The target is an anti-sigma factor antagonist from Gammaproteobacteria.

Target sequence: MSLEISVIQQSDEALGLKLDGSVDSDTAPELEAMLDDMVHPSVTYLALNMSGVSFISSAGLRVVFKMLKQMKARDGQLMVTEMNPGVEKVFEVVKLMPDLSVFGSSEEMDEYLTSLQKQQNS

Starting nanobody, numbered sequentially along the chain: ELQLVESGGGLVQAGGSLTVSCAASGFTSGHYFDHWSRQAPGKERELVATILGDGRTKYADTVKGRFTISRDNAKNTLYLQMNSLKPEDTAMYYCARVVIGIIARRYWGQGTQVTVSG

Predicted complex (target, then binder):
Amino acid sequence: MSLEISVIQQSDEALGLKLDGSVDSDTAPELEAMLDDMVHPSVTYLALNMSGVSFISSAGLRVVFKMLKQMKARDGQLMVTEMNPGVEKVFEVVKLMPDLSVFGSSEEMDEYLTSLQKQQNS
Amino acid sequence: ELQLVESGGGLVQAGGSLTVSCAASGFTSGHYFDHWSRQAPGKERELVATILGDGRTKYADTVKGRFTISRDNAKNTLYLQMNSLKPEDTAMYYCARVVIGIIARRYWGQGTQVTVSG
């Protein structure tokens, strides 16, 4: 199985990634390594576009929990967009949904991120 | 022309030590991180050690305390020092470089076999 990762937004406060493929025992550790490399201490908003994610394993869920805990510790947010129904159901079963900021589209998420930047600058 | 070439694998007794190397060529400067992964017959590939762009290291629980990843940037060579080897460490060991751009691109070596007897 494979996972392709694209950087769709990067600023001092925010990192956005698009995930394409499967987040499983083979790919989750590399995703975690990439997040560890890119999520600098100043990042408080982490966004994952999951439109291309067909499957997520327990190893993948552990990475999501780690990132959620990290963003919450910084008074920030983990944002997720475009989950398929299967992945969304898994997140519901493991009770991740109440803690996530979920968006129906990447455009909606981008508008939210822009609005957060304006609030911080105001 | 971008290449990762592993070397230094072999047969070693349980409790022994071995260092494997990965020579990187053709890569220009830029943002990347490197890792070692392993695959035993009939098992899924496991990422065992990572060295990030800033030099921080991470290890899988299965090897923590026994394996050390390092990188010599002047020689463009990645290393994995493996101590206290166990039969379950027997696998094909692959180095990888993940180059961070608009798309993160992963490059693999061909692998080097490590066999731990005992």

All structures and binding effects here are model predictions, and experiments might show something different.

## Trial 1: Positions 32 and 33

In the binder's CDR1, Tyr32 grazes target Asp37, while Phe33 rests against the target's helical Glu30, Ala33, Met34 and Asp37. What follows from changing Tyr32 to Trp and Phe33 to Trp?

Predicted affinity falls sharply, so the starting design remains the parent, the best design so far. The variant has no reliable placement. Tryptophan may crowd the helix, though neither substitution is tested alone.

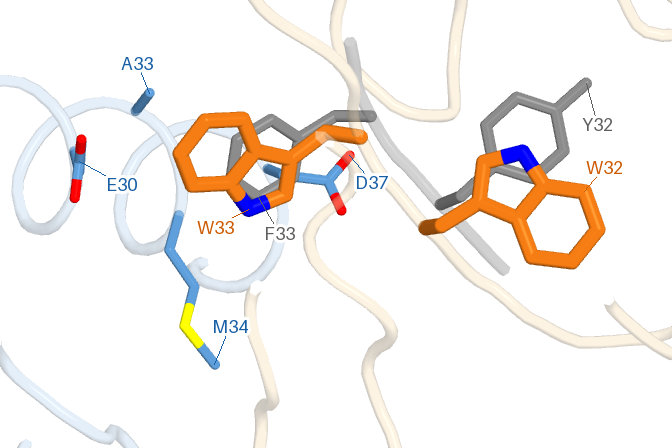
Tyr32 to Trp and Phe33 to Trp, with old side chains gray, new ones orange, and target Glu30, Ala33, Met34 and Asp37 blue. These views use one predicted model apiece and draw its polar contacts as dashes; the description keeps to bonds found in a majority of the models.

## Trial 2: Position 50

Thr50 in CDR2 only brushes target Ala33. How does Thr50 to Trp fare?

It ranks far lower than the parent, and its binding geometry is uncertain. A light contact need not mean there is room for a double ring.

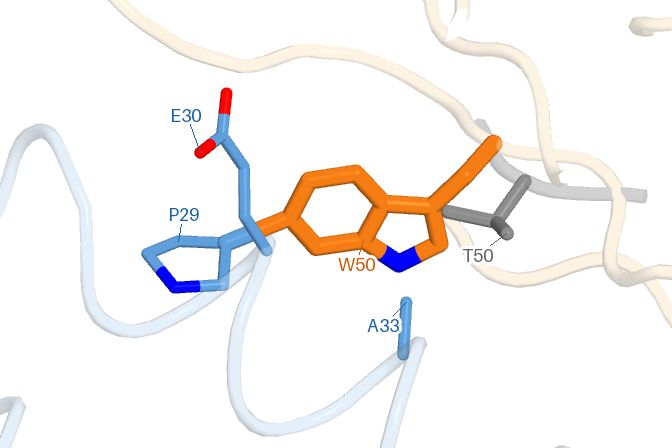
Thr50 to Trp beside target Pro29, Glu30 and Ala33.

## Trial 3: Position 98

Val98 in CDR3 leans on target Glu30. What does Val98 to Gly do?

Predicted binding is much weaker, with no dependable structure. Glycine removes the contacting side chain and may also loosen the loop.

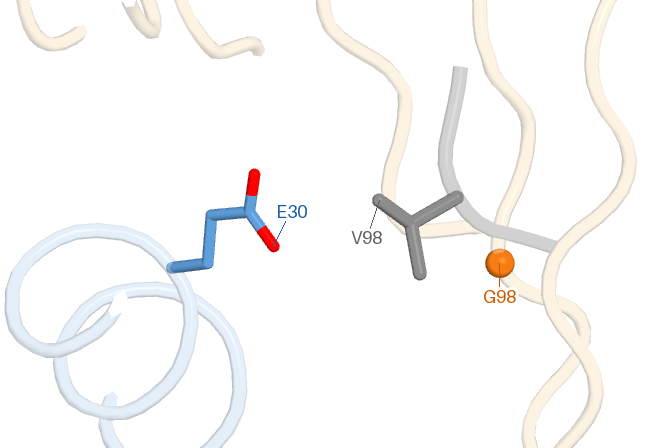
Val98 to Gly beside target Glu30.

## Trial 4: Position 56

Arg56 in CDR2 hydrogen-bonds to the backbone of target Asp36. What is the effect of Arg56 to Lys?

The substitution is predicted to be strongly deleterious, leaving the complex poorly defined. Both residues are positive, so arginine's reach and hydrogen-bonding geometry probably matter beyond its charge.

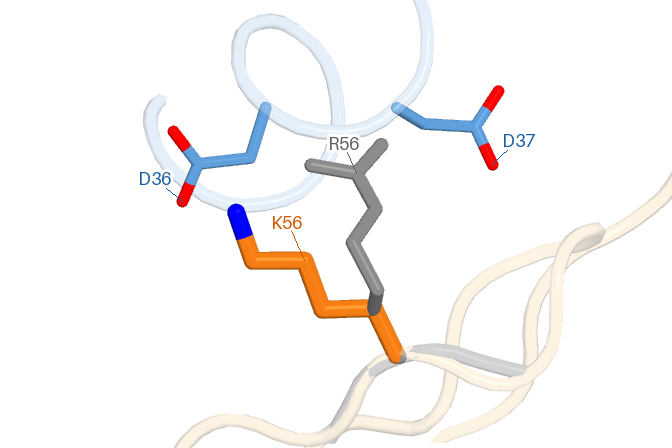
Arg56 to Lys, laid onto the parent's pose, near target Asp36 and Asp37.

## Trial 5: Position 31

His31 in CDR1 lies against target Asp37 and hydrogen-bonds to it. How does His31 to Arg compare?

Predicted affinity falls steeply, and no trustworthy arrangement emerges. Arginine can pair with aspartate, but may be too long for the spacing here.

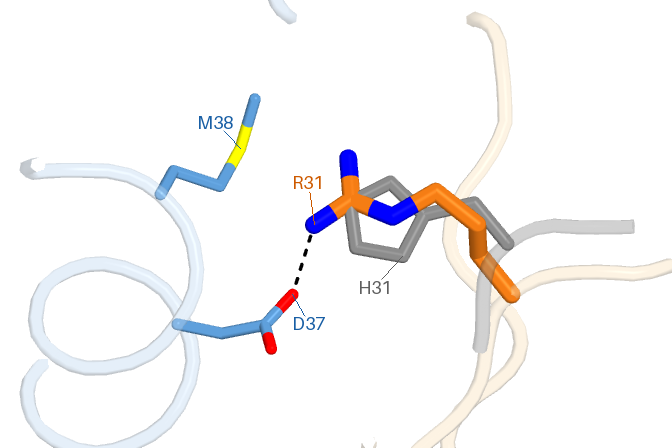
His31 to Arg near target Asp37 and Met38.

## Trial 6: Position 33

The binder's Phe33 covers target Ala33 and Met34, between the acidic Glu30 and Asp37. What happens with Phe33 to Lys?

This is predicted to impair binding severely, and the binder cannot be placed with confidence. A charge that complements the acids apparently cannot replace the ring's broad nonpolar surface.

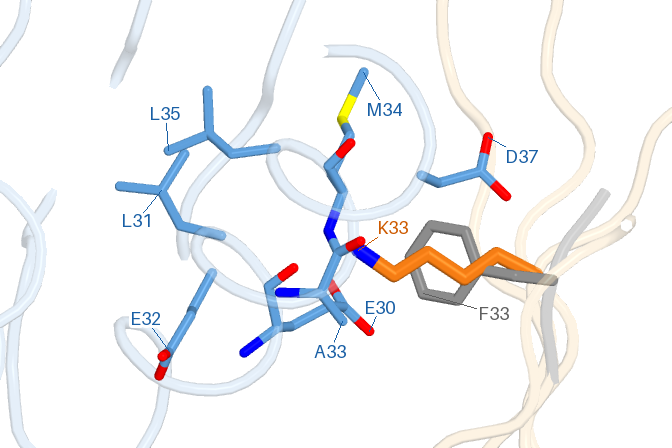
Phe33 to Lys, superimposed on the parent's pose, with target residues including Glu30, Ala33, Met34 and Asp37.

## Trial 7: Position 58

Lys58 in CDR2 sits against target Asp36 in a salt bridge, but is also near the like charge of target Lys66. Where does Lys58 to Asn rank?

It ranks far lower, without a settled binding mode. Losing the salt bridge probably costs more than easing the repulsion returns.

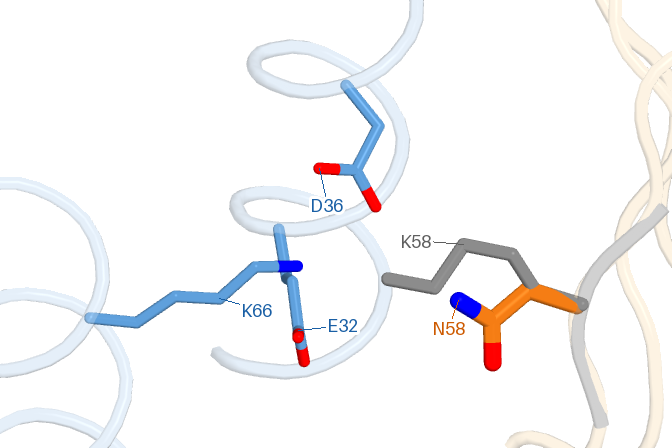
Lys58 to Asn, overlaid on the parent's pose, near target Glu32, Asp36 and Lys66.

## Trial 8: Position 104

Ala104 in CDR3 touches target Met34 and shares a backbone hydrogen bond with Ile5 in a target strand. What does Ala104 to Val bring?

Predicted affinity rises, and this variant becomes the parent. Valine keeps both interactions and adds packing against Ile5, plausibly filling nonpolar space between strand and helix. Elsewhere, binder Leu52 gains contact with target Ala33, while binder Ile103 eases away from target Glu4.

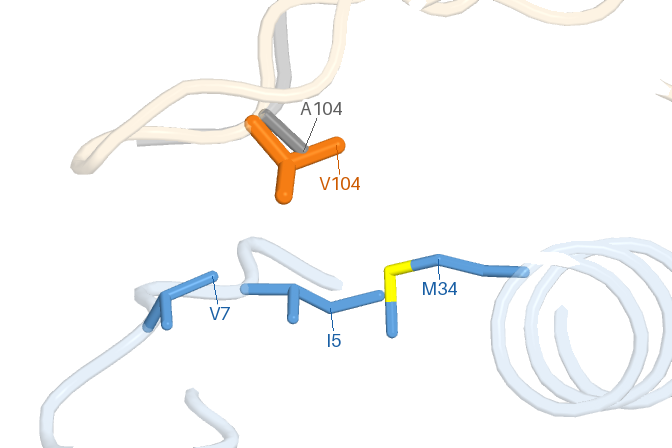
Ala104 to Val among target Ile5, Val7 and Met34.

## Trial 9: Positions 52 and 56

Binder Leu52 now meets target Ala33, Asp36 and Asp37, and binder Arg56 bonds to the Asp36 backbone. What if Leu52 to Ile accompanies Arg56 to Asn?

Predicted binding is far weaker, and the new contacts are uncertain. Asparagine may fall short of the backbone, or isoleucine's branching may fit the helix poorly.

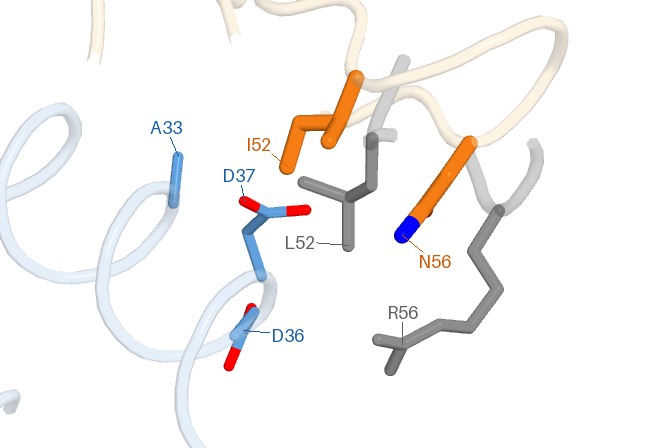
Leu52 to Ile and Arg56 to Asn near target Ala33, Asp36 and Asp37.

## Trial 10: Position 33

The ring of binder Phe33 spans target Glu30, Ala33, Met34 and Asp37. How does Phe33 to Val perform?

It is predicted to be highly deleterious, with no convincing complex. Valine is nonpolar but probably too small to cover this stretch of helix.

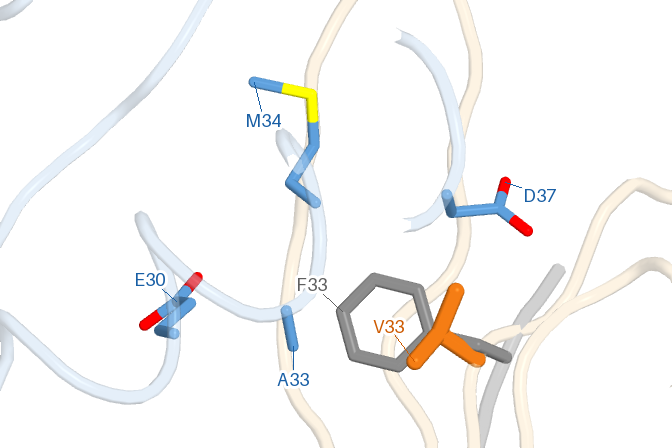
Phe33 to Val facing target Glu30, Ala33, Met34 and Asp37.

## Trial 11: Positions 53 and 106

The backbone of Gly53 in CDR2 hydrogen-bonds to target Asp37. Arg106 in CDR3 lies along target Glu30 in a salt bridge and bonds to the backbone of target Leu3. What comes of Gly53 to Asn with Arg106 to His?

The pair ranks far lower and gives no reliable geometry. Shorter and mostly neutral, histidine would probably lose the salt bridge, though asparagine may contribute too.

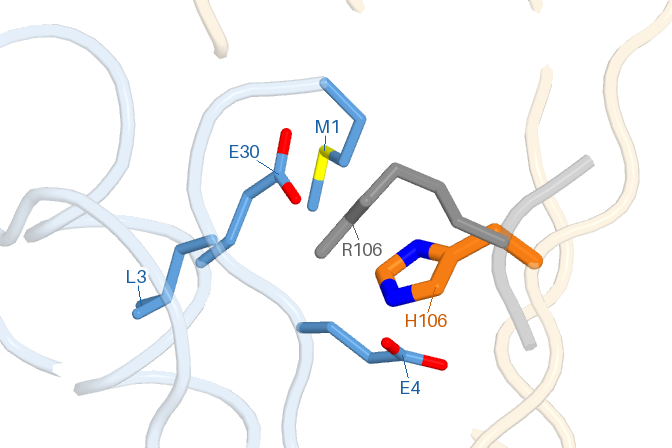
Arg106 to His near target Met1, Leu3, Glu4 and Glu30.

## Trial 12: Positions 98 and 104

In CDR3, Val98 contacts target Glu30, and Val104 contacts target Ile5 and Met34. How do Val98 to Lys and Val104 to Tyr act together?

They are predicted to impair binding greatly, leaving the binder's position unresolved. Either larger side chain could overfill its site.

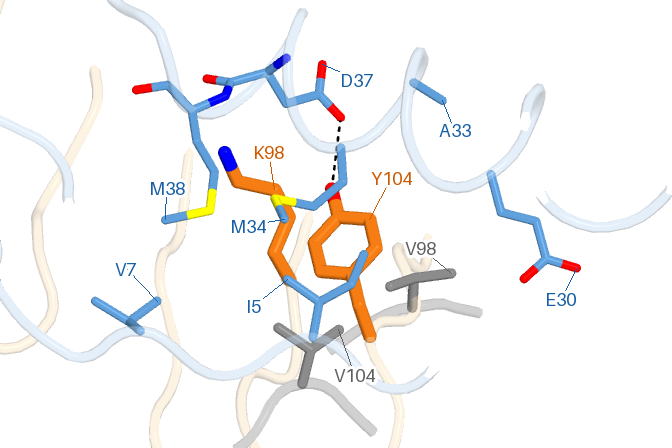
Val98 to Lys and Val104 to Tyr, with target residues including Ile5, Glu30 and Met34.

## Trial 13: Position 100

Ile100 in CDR3 nestles against target Met34 and Met38. What does Ile100 to Thr change?

Predicted affinity falls, so the parent stays. Threonine keeps the Met38 contact but loses Met34, suggesting that the methionines favor a larger, less polar partner.

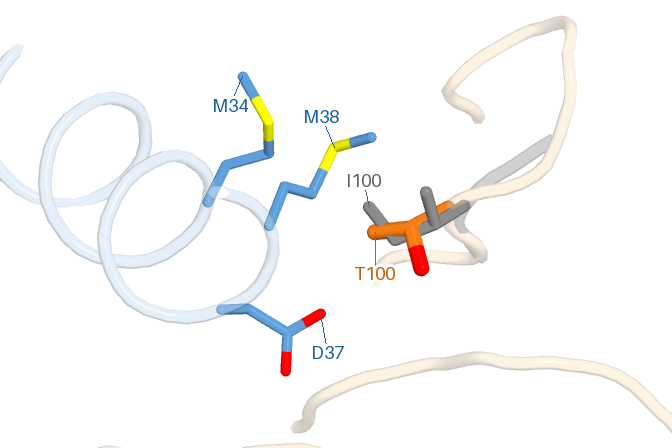
Ile100 to Thr beside target Met34, Asp37 and Met38.

## Trial 14: Position 104

Binder Val104 touches target Ile5 and Met34 while bonding to the Ile5 backbone. What about Val104 to Trp?

Predicted binding is much weaker, with no well-defined complex. Since valine outranks both alanine and tryptophan, the space seems to suit a modest side chain.

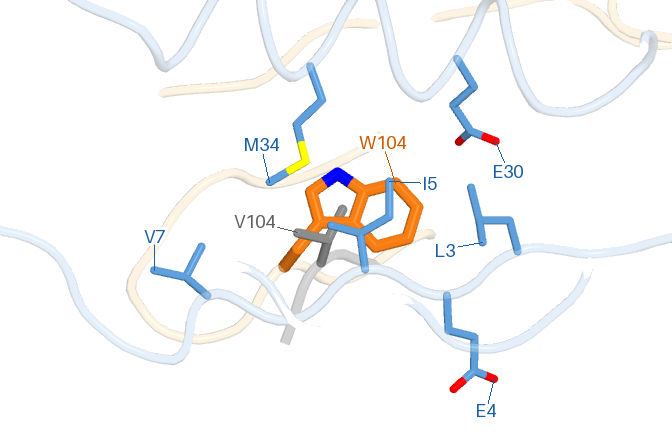
Val104 to Trp, with target residues including Ile5, Val7 and Met34.

## Trial 15: Positions 31 and 106

Binder His31 bonds to target Asp37, and binder Arg106 engages target Glu30 and Leu3. What results from His31 to Lys plus Arg106 to Lys?

Predicted affinity falls a long way, and the contacts cannot be read reliably. Lysine offers charge but may miss the hydrogen-bond geometry at either site.

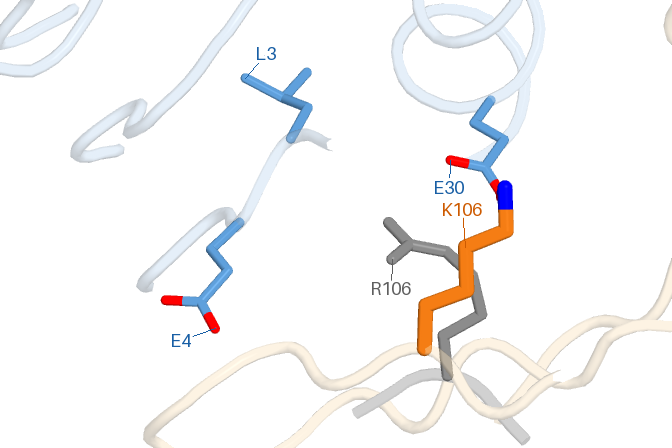
Arg106 to Lys near target Leu3, Glu4 and Glu30.

## Trial 16: Position 50

Binder Thr50 still skims target Ala33. How does Thr50 to Trp fare in a parent carrying Val104?

Again it ranks far lower, without a credible placement. The CDR3 substitution presumably creates no extra room here.

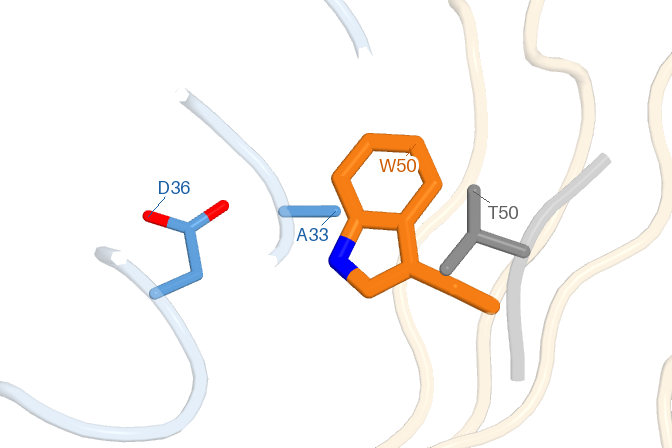
Thr50 to Trp near target Ala33 and Asp36.

## Trial 17: Position 102

Ile102 in CDR3 makes a backbone-to-backbone hydrogen bond with target Val7. What is the effect of Ile102 to Ser?

It is predicted to be beneficial and joins Val104 in the parent. The bond persists, while binder Phe33 loses its contact with target Glu30, and binder Leu52 its contact with target Ala33. These contacts do not explain the gain.

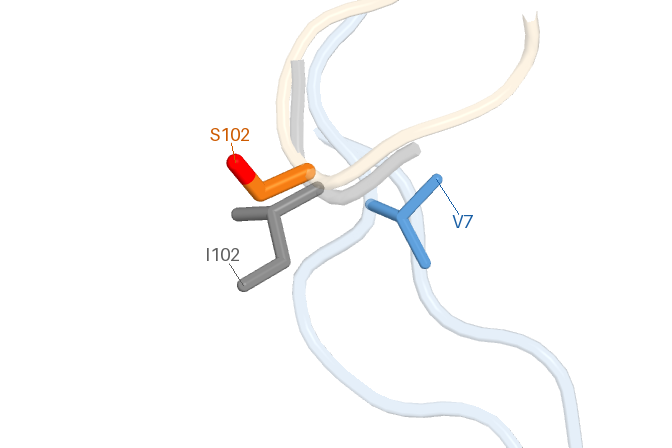
Ile102 to Ser beside target Val7.

## Trial 18: Positions 53 and 103

Binder Gly53 bonds through its backbone to target Asp37, and binder Ile103 only grazes target Glu4, Ile5 and Ser6. What do Gly53 to Ser and Ile103 to Arg produce?

Predicted binding is stronger, and both are kept. Ser53 retains the backbone bond and adds a side-chain hydrogen bond to Asp37, while Arg103 just brushes Ile5 and Ser6. The added bond is a plausible cause, but neither substitution is isolated.

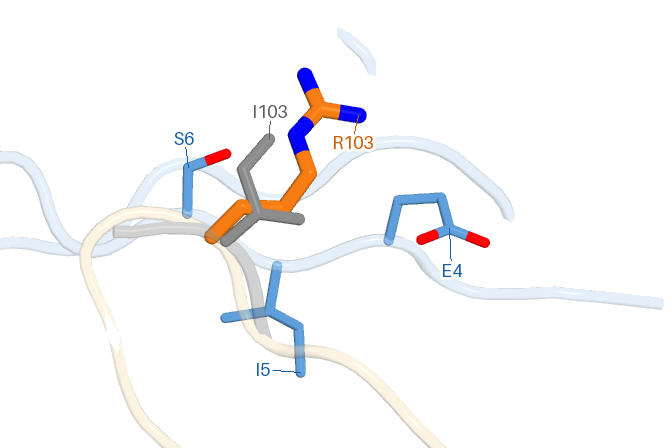
Ile103 to Arg alongside target Glu4, Ile5 and Ser6.

## The resulting design

The best design combines Gly53 to Ser, Ile102 to Ser, Ile103 to Arg and Ala104 to Val. It ranks far higher than the start, and its interface is predicted with confidence.

Its sequence: ELQLVESGGGLVQAGGSLTVSCAASGFTSGHYFDHWSRQAPGKERELVATILSDGRTKYADTVKGRFTISRDNAKNTLYLQMNSLKPEDTAMYYCARVVIGSRVRRYWGQGTQVTVSG

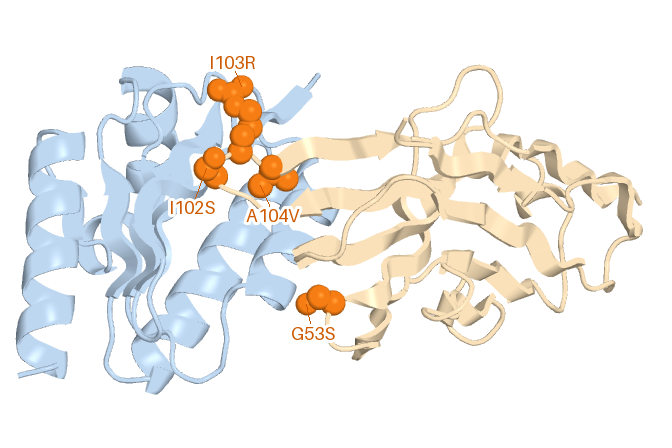
The whole final complex, with the target pale blue, the binder pale orange and side chains that differ from the start as orange spheres.

The predictions favor a binder that holds both the target's acidic helix and the nearby strand. Around target Met34, they favor fitted nonpolar side chains: an aromatic Phe33, a branched Ile100 and a compact Val104. Binder Val98 and Leu52 add packing along the helix, while the backbones of binder positions 102 and 104 pair with the strand.

The target's acids appear to need polar partners of suitable length. Binder His35 and Arg106 meet target Glu30, binder Arg56 and Lys58 meet target Asp36, and binder His31 and Ser53 meet target Asp37.

The predictions argue against tryptophan at binder positions 50 and 104, shrinking Phe33, Val98 or Ile100, and giving up the Lys58 salt bridge. They also discourage choosing residues by charge alone, since arginine at 31 and lysine at 33 or 56 each greatly weaken predicted binding.